# Fitting a minibinder to phospholipase D

A proline sits at the start of a helix in this phospholipase D from Rhodospirillales, its nonpolar ring directly beside a negatively charged aspartate. That surface was the setting for a series of replacements in a 91-residue helical minibinder.

The target sequence: MILSLSASPAAATEIIGVCFTPGEACTDLIVDQIASARRQVLVQAYSFTSPDIVTALADAKRRGVDVQVILDKSNVCKDRGECEKKGALAAKALKEAGVPVFIDRAHAIAHNKIMVIDQSRVITGSFNFSQAAQDRNAENVLVISDNALAHRYRANWREHGAHSTALSPQQNLANNQGILVNRPGQ

The starting binder: MSLSFDERRRRFREAMRRLRRFLRRFGDREMERILREFEGFDGSPDDDDDDFDLVMQKISYAAYRIIKDDDDRAEFKRLFREVRRQYIRLR

Predicted structure:
Amino acid sequence: MILSLSASPAAATEIIGVCFTPGEACTDLIVDQIASARRQVLVQAYSFTSPDIVTALADAKRRGVDVQVILDKSNVCKDRGECEKKGALAAKALKEAGVPVFIDRAHAIAHNKIMVIDQSRVITGSFNFSQAAQDRNAENVLVISDNALAHRYRANWREHGAHSTALSPQQNLANNQGILVNRPGQ
Amino acid sequence: MSLSFDERRRRFREAMRRLRRFLRRFGDREMERILREFEGFDGSPDDDDDDFDLVMQKISYAAYRIIKDDDDRAEFKRLFREVRRQYIRLR
């Protein structure tokens, strides 16, 4: 048998986006990657407040894409008083769109800014998914197409998902209309 | 050559008016309340960036709920981005 030159082509690693703020439209790069998703978007985020990114994820869910989000605990309103915390508003919007949102409380800070798209693309960098990252901060974003890398990132996402808890209706009720709904009775 | 502050402020206010006018066509009570908060931003140096981001979040999420037509969604996105662009140029 001749040594096959037609070994199944491994997907080549490709850097498909590099973006820096200030000055470049990094939110648009991220939104474009979400809009291209066909099967799955997994999100692991710290500050998560960008309206364009939230609505892009809601749109992907509406198309039938499997969208799941893990957020740091800093995005959750406490049980007392009114809360218009930007992260809680974003989490509420995602839940209303049917997107599962999970809260990671296991760390001092769950500080990732990562998306895994279609088990093939990874978004990473310093860029929190926030308006401040786009408008006021110096950030970098990298978009990498690599199946093995995406598998590793997905495995890490699942590992943190295993100790994360689903956002409850009470924790999800930050709004500008009034007082948070009390937790269920202990 | 950059525009003067007064010209940039005028453009910001104009972008704000266009977005408000567009959104009011849908007759939504929650959106109308949000738009009253939005009117509080006049391009002054005293406008707070975090407060502006908050009201823009509220607008975007409410618009996603009330606007269903694809052409209207595209128009919203264009007007919304223009307001954000003009705001950044003031800061």

Every structure and outcome here was computed, with each change judged from a predicted interface and nothing measured. Each round altered the template, meaning the best binder so far. Replaced residues always belong to the binder, and their partners to the target.

## The binder's third and fourth helices

The starting binder had no reliably predicted position on the target, so its residues had no contacts to assign. Round 1 changed Gln57 to Lys in helix 3 and Arg73 to Ser in helix 4. The pair ranked lower and was dropped. It too lacked a dependable placement, leaving the loss unexplained.

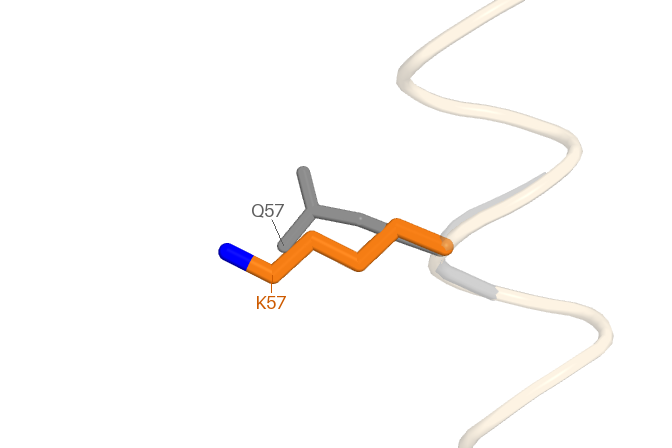
Gln57 to Lys, with the old binder laid onto the new pose and no target residue near enough to draw; close-ups show old side chains in gray, new ones in orange and target residues in blue. These views use one predicted model apiece and draw its polar contacts as dashes; the description keeps to bonds found in a majority of the models.

Round 2 tried Leu54 to Met and Asp70 to Tyr in the same helices. These were predicted to be about neutral. The placement stayed uncertain, and neither was kept.

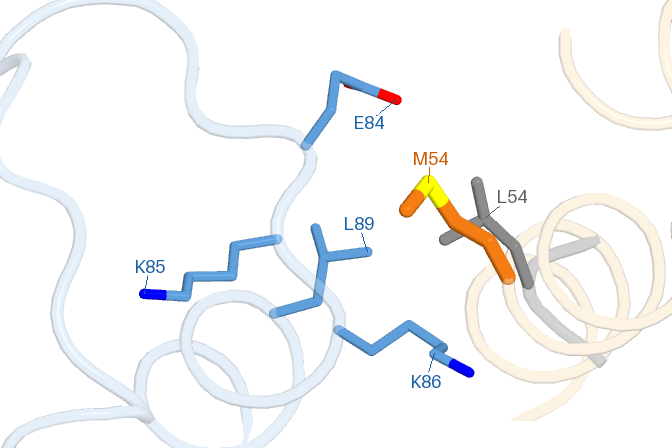
Leu54 to Met, with the target's Glu84, Lys85, Lys86 and Leu89.

Round 3 changed Arg81 to Lys and Arg84 to Gln, both in helix 4. The result came out far ahead in the prediction and became the template. The binder now had a well-defined position, with Lys81 forming salt bridges to the target's Asp28 and Asp52, and Gln84 hydrogen-bonding to its Gln131. Smaller side chains may fit this polar patch better, though the credit cannot be divided.

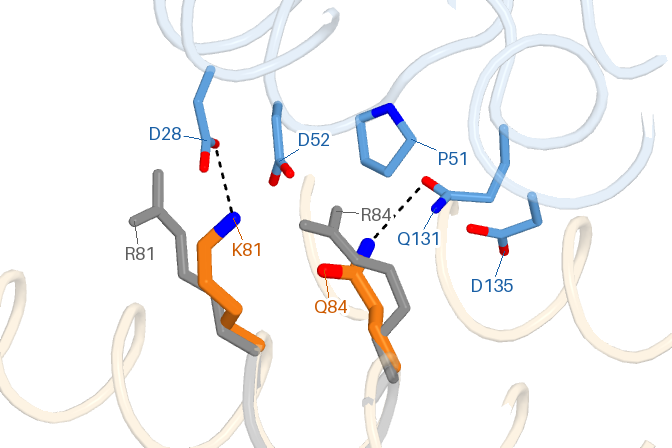
Arg84 to Gln and Arg81 to Lys, with the target's Asp28, Asp52 and Gln131.

## The charged contacts along helix 3

In round 4 came Asp53 to Tyr and Ser60 to Met. Asp53 had rested against the target's Gln131 and paired with Arg136, despite the like charge of nearby Asp135, while Ser60 grazed Pro51 and Thr55. The predicted loss was large, and the binder's placement became uncertain again. Removing the salt bridge or crowding the proline could each be responsible.

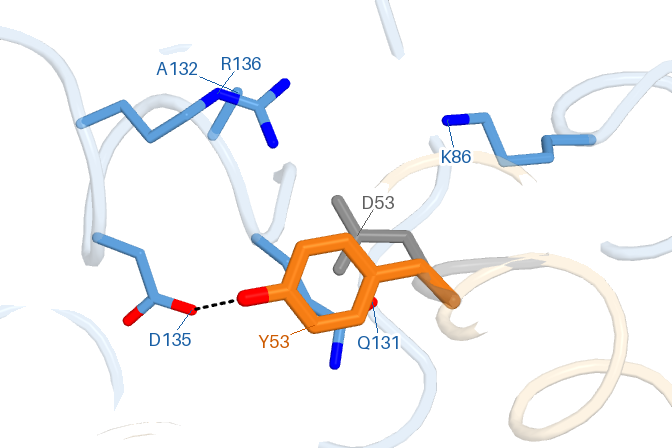
Asp53 to Tyr, with the target's Gln131, Asp135 and Arg136.

Round 5 combined Lys58 to His with Ser60 to Val, again replacing the small serine. Lys58 had lain against the target's Leu89 and made a salt bridge with its Glu84. This variant ranked far lower, with no trustworthy docking, and was also discarded. Histidine is shorter and mostly uncharged, probably a poor partner for the glutamate, while branched valine may have been too bulky.

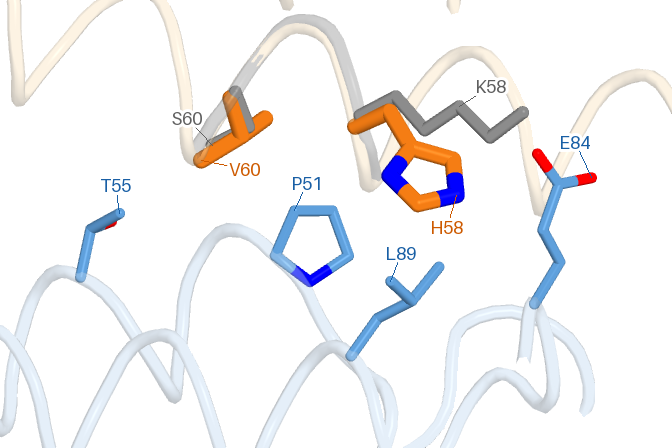
Lys58 to His and Ser60 to Val, laid onto the earlier pose, with the target's Pro51, Thr55, Glu84 and Leu89.

## The margins of the interface

Round 6 changed Arg20 to Ala in helix 1, away from the target, and Ile88 to Val in helix 4, against the target's Asp135. The pair was predicted to be beneficial and entered the template. Valine kept that contact. The binder's Gln84 gained a hydrogen bond to the target's Asp52, while the binder's Tyr61 lost one to the target's Thr49 backbone. A shorter side chain may have let helix 4 settle differently.

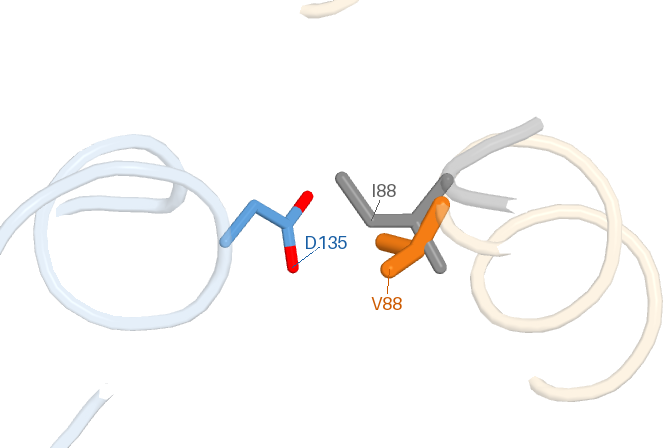
Ile88 to Val, with the target's Asp135.

Round 7 tried Lys58 to Arg, at the salt bridge with the target's Glu84, and Arg73 to Asn, near the like charge of its Arg62. The design was predicted to bind much worse and was set aside. Asn73 had no lasting contact, Arg58 only brushed Glu84 and Leu89, and the binder's Gln84 lost its bond to Asp52. Keeping a positive charge was apparently not enough to keep the salt bridge.

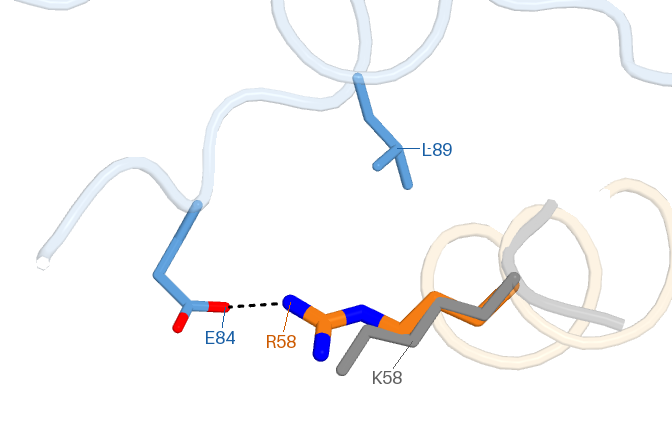
Lys58 to Arg, with the target's Glu84 and Leu89.

## The center and its polar neighbors

Round 8 made the replacements Asp53 to Glu, opposite the target's Arg136, and Tyr61 to Glu. The tyrosine had nestled among the target's Pro51, Val54, Leu89, Ala90 and Ala93. The combination fell far behind in the prediction, lost its defined position and was rejected. A charge in that nonpolar patch is the likelier cause, although lengthening residue 53 may have contributed.

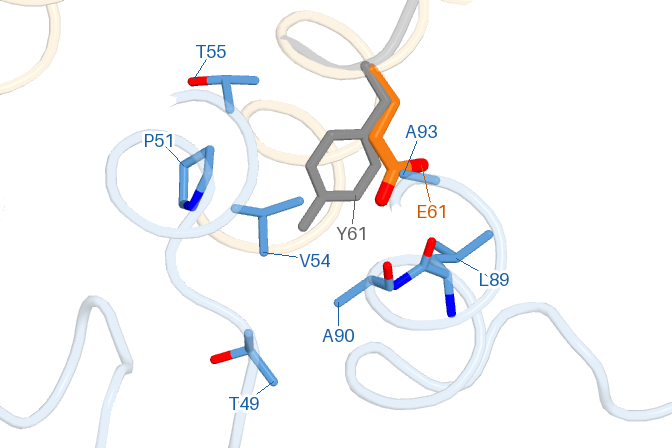
Tyr61 to Glu, laid onto the earlier pose, with the target's Pro51, Val54, Leu89, Ala90 and Ala93.

Round 9 restored the original residues with Lys81 to Arg and Gln84 to Arg. The lysine had paired with the target's Asp28, and the glutamine had hydrogen-bonded to Asp52 and Gln131. Predicted to be strongly deleterious, the reversal was not kept. Yet Arg81 still paired with Asp28, and Arg84 made salt bridges to Asp52 and Asp135, merely leaning on Gln131. The contacts do not explain the drop, a reminder that extra salt bridges need not help.

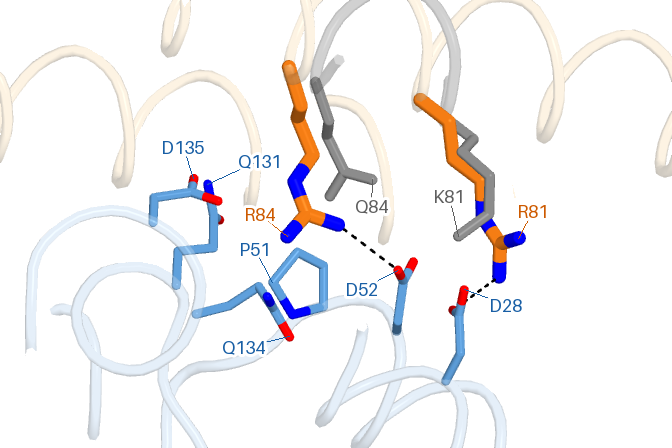
Gln84 to Arg and Lys81 to Arg, with the target's Asp28, Asp52, Gln131 and Asp135.

Round 10 brought Gln57 to Arg and Tyr64 to Met. Gln57 had hydrogen-bonded to the backbone of the target's Thr49 and Lys86. Tyr64 had lain along its Thr55, Ala58, Asp59 and Arg62, making both backbone and side-chain hydrogen bonds. A large predicted loss followed, with no reliable placement, and the template stood. Methionine lacks tyrosine's ring and hydroxyl, and arginine may be too long and too positive beside Lys86.

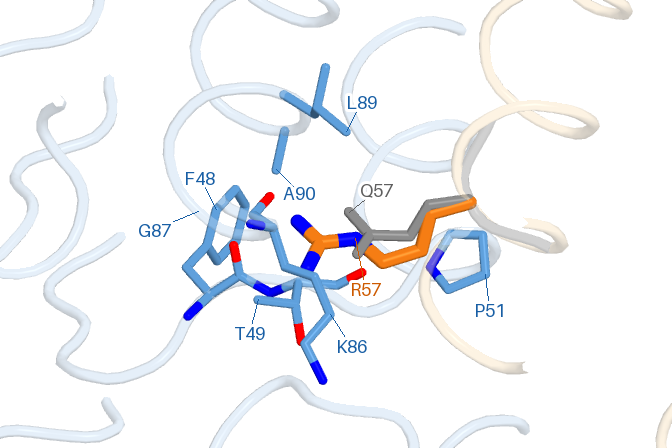
Gln57 to Arg, laid onto the earlier pose, with the target's Thr49, Pro51 and Lys86.

Round 11 paired Lys58 to Arg, facing the target's Glu84 and Leu89, with Gln84 to Trp, facing its Asp52 and Gln131. This ranked much lower and was dropped. Arg58 again missed the salt bridge, and Trp84 touched Gln131 without glutamine's hydrogen bonds. Elsewhere, the binder's Asp53 picked up the target's Lys86, while the binder's Asp50 lost Arg136. Either replacement could have disturbed the fit.

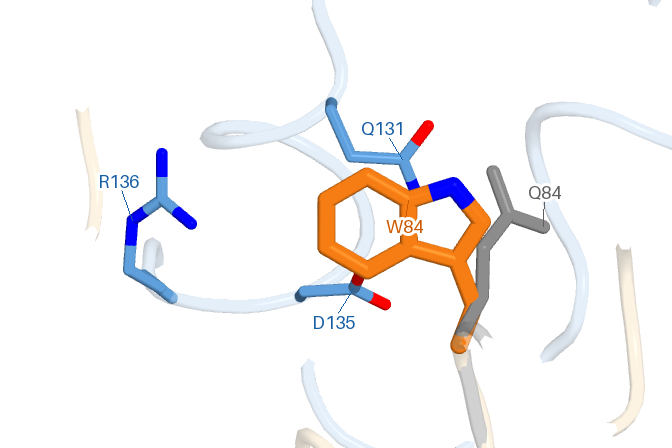
Gln84 to Trp, with the old binder laid onto the new pose, beside the target's Gln131, Asp135 and Arg136.

## Around the target's Lys86 and Arg136

Round 12 changed Leu54 to Glu and Val88 to Ala. These had pressed against the target's Lys86 and Asp135, respectively. The variant came out far behind in the prediction and went no further. Glu54 still touched Lys86 but sat near the target's negative Glu84, and Ala88 hardly reached Asp135. Repulsion and looser packing are both plausible causes.

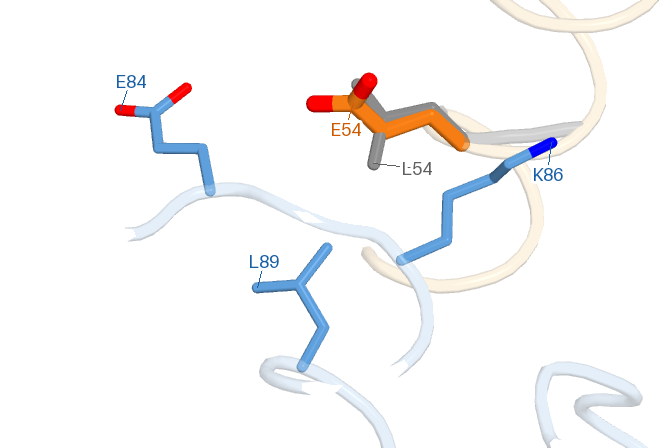
Leu54 to Glu, with the target's Glu84, Lys86 and Leu89.

In round 13, Asp49 to Asn accompanied Asp53 to Phe. Asp49 had rested against the target's Arg136, and Asp53 had formed a salt bridge with it. The pair was predicted to bind far worse and was abandoned. Asn49 gained a hydrogen bond to Arg136, but Phe53 touched only Gln131, and the binder's Tyr64 and Gln84 lost hydrogen bonds. The missing salt bridge is a likely contributor.

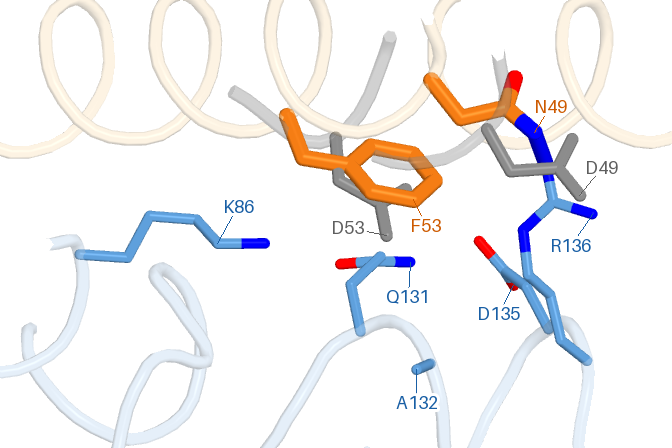
Asp53 to Phe and Asp49 to Asn, with the target's Lys86, Gln131, Asp135 and Arg136.

Round 14 tried Asp49 to Ser, beside the target's Arg136, and Tyr87 to Trp, at a helix 4 position without persistent contact. This gave a predicted gain and became the template. Ser49 stayed against Arg136, Trp87 skimmed Asp135, and the binder's Tyr61 recovered its hydrogen bond to the target's Thr49 backbone. Residue 49 apparently needed no charge, but which replacement helped is unclear.

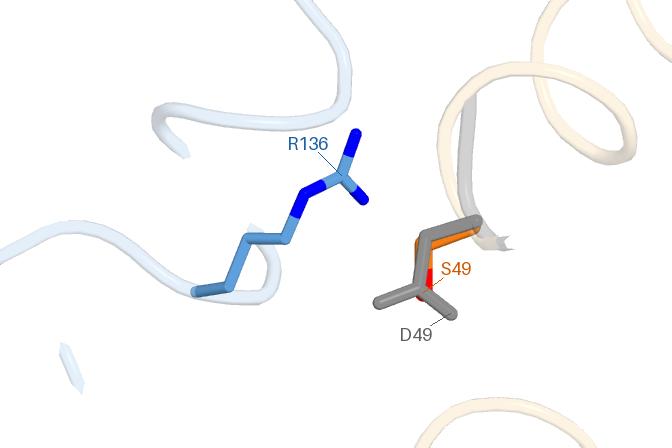
Asp49 to Ser, with the target's Arg136.

Round 15 changed Leu54 to Met, against the target's Glu84 and Lys86, and Gln57 to Asn, at the backbone of its Thr49 and Lys86. These were predicted to be highly deleterious and were not retained. Met54 also reached Lys85 and Leu89, but Asn57 lost the bond to Lys86, and the binder's Tyr61 lost its bond to Thr49. Asparagine was probably too short to link both backbone segments.

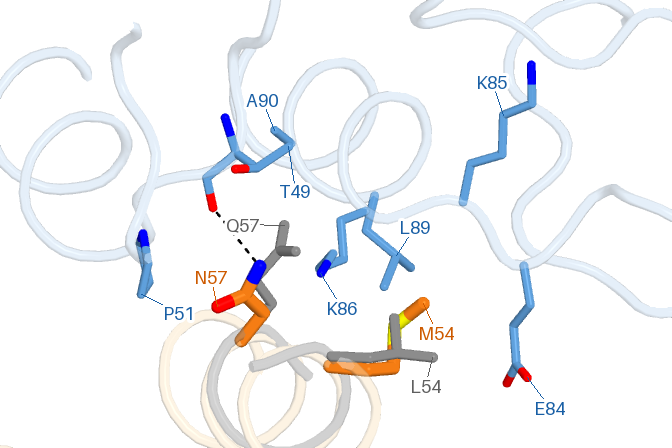
Gln57 to Asn and Leu54 to Met, with the target's Thr49, Pro51, Glu84, Lys86 and Leu89.

## The binder's first and second helices

Round 16 made Arg10 to Glu in helix 1 and Arg29 to Pro in helix 2. Neither arginine had consistently touched the target. The design ranked about level, so the template stayed. The new residues also made no steady contact, which probably explains the indifference.

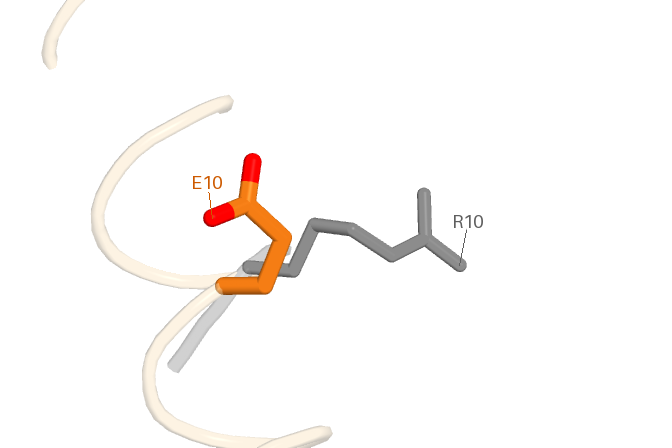
Arg10 to Glu, with no target residue near enough to draw.

Round 17 combined Arg29 to Pro with Ala74 to Glu in helix 4, another position clear of the target. The effect was predicted to be roughly neutral, and neither was adopted. Both remained out of contact, likely leaving the interface little to respond to.

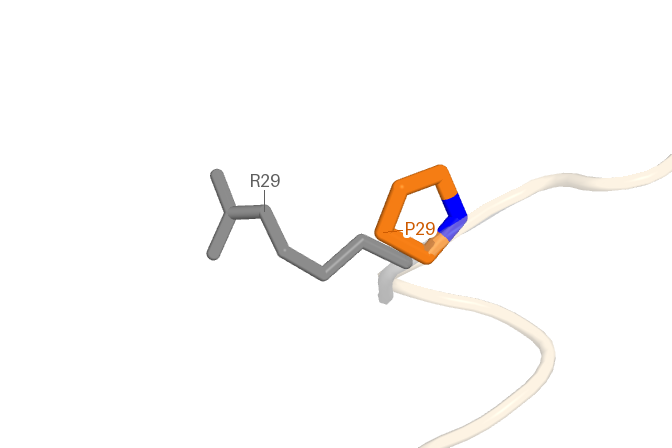
Arg29 to Pro, with no target residue near enough to draw.

## What this surface asks of a binder

The best design came from round 14 and ranked far above the start, with a confidently predicted interface. It carried Arg20 to Ala, Asp49 to Ser, Arg81 to Lys, Arg84 to Gln, Tyr87 to Trp and Ile88 to Val.

Its sequence: MSLSFDERRRRFREAMRRLARFLRRFGDREMERILREFEGFDGSPDDDSDDFDLVMQKISYAAYRIIKDDDDRAEFKRLFKEVQRQWVRLR

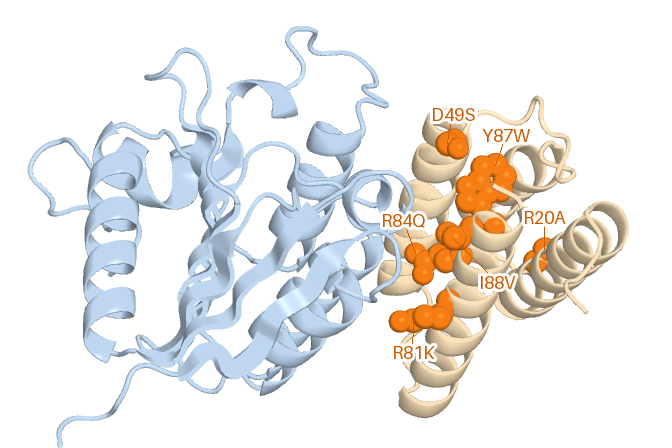
The final complex, with the target in pale blue, the binder in pale orange and side chains that differ from the start as orange spheres.

Because replacements came in pairs, individual preferences remain inferences. On the binder's helix 3, the predictions favor Tyr61 on the nonpolar patch beside the target's Pro51, Tyr64 along the adjoining helix, and a small residue at 60. Gln57 has the length to hydrogen-bond to the backbone of the target's Thr49 and Lys86. Around these, the binder's Asp50 and Asp53 meet the target's Arg136, and the binder's Leu54 and Lys58 meet the target's Glu84.

On helix 4, the predictions favor Lys81 facing the target's Asp28, Gln84 bonding to its Asp52 and Gln131, and a compact Val88 against its Asp135. The binder's Lys77 and Phe80, both untested, contact the target's Asp59 and Pro51.

The predictions argue against glutamate at binder positions 54 and 61, aromatic rings at 53, bulk at 60 or 84, and arginine at 57 or 58. They favor side chains with the right reach as well as the right charge.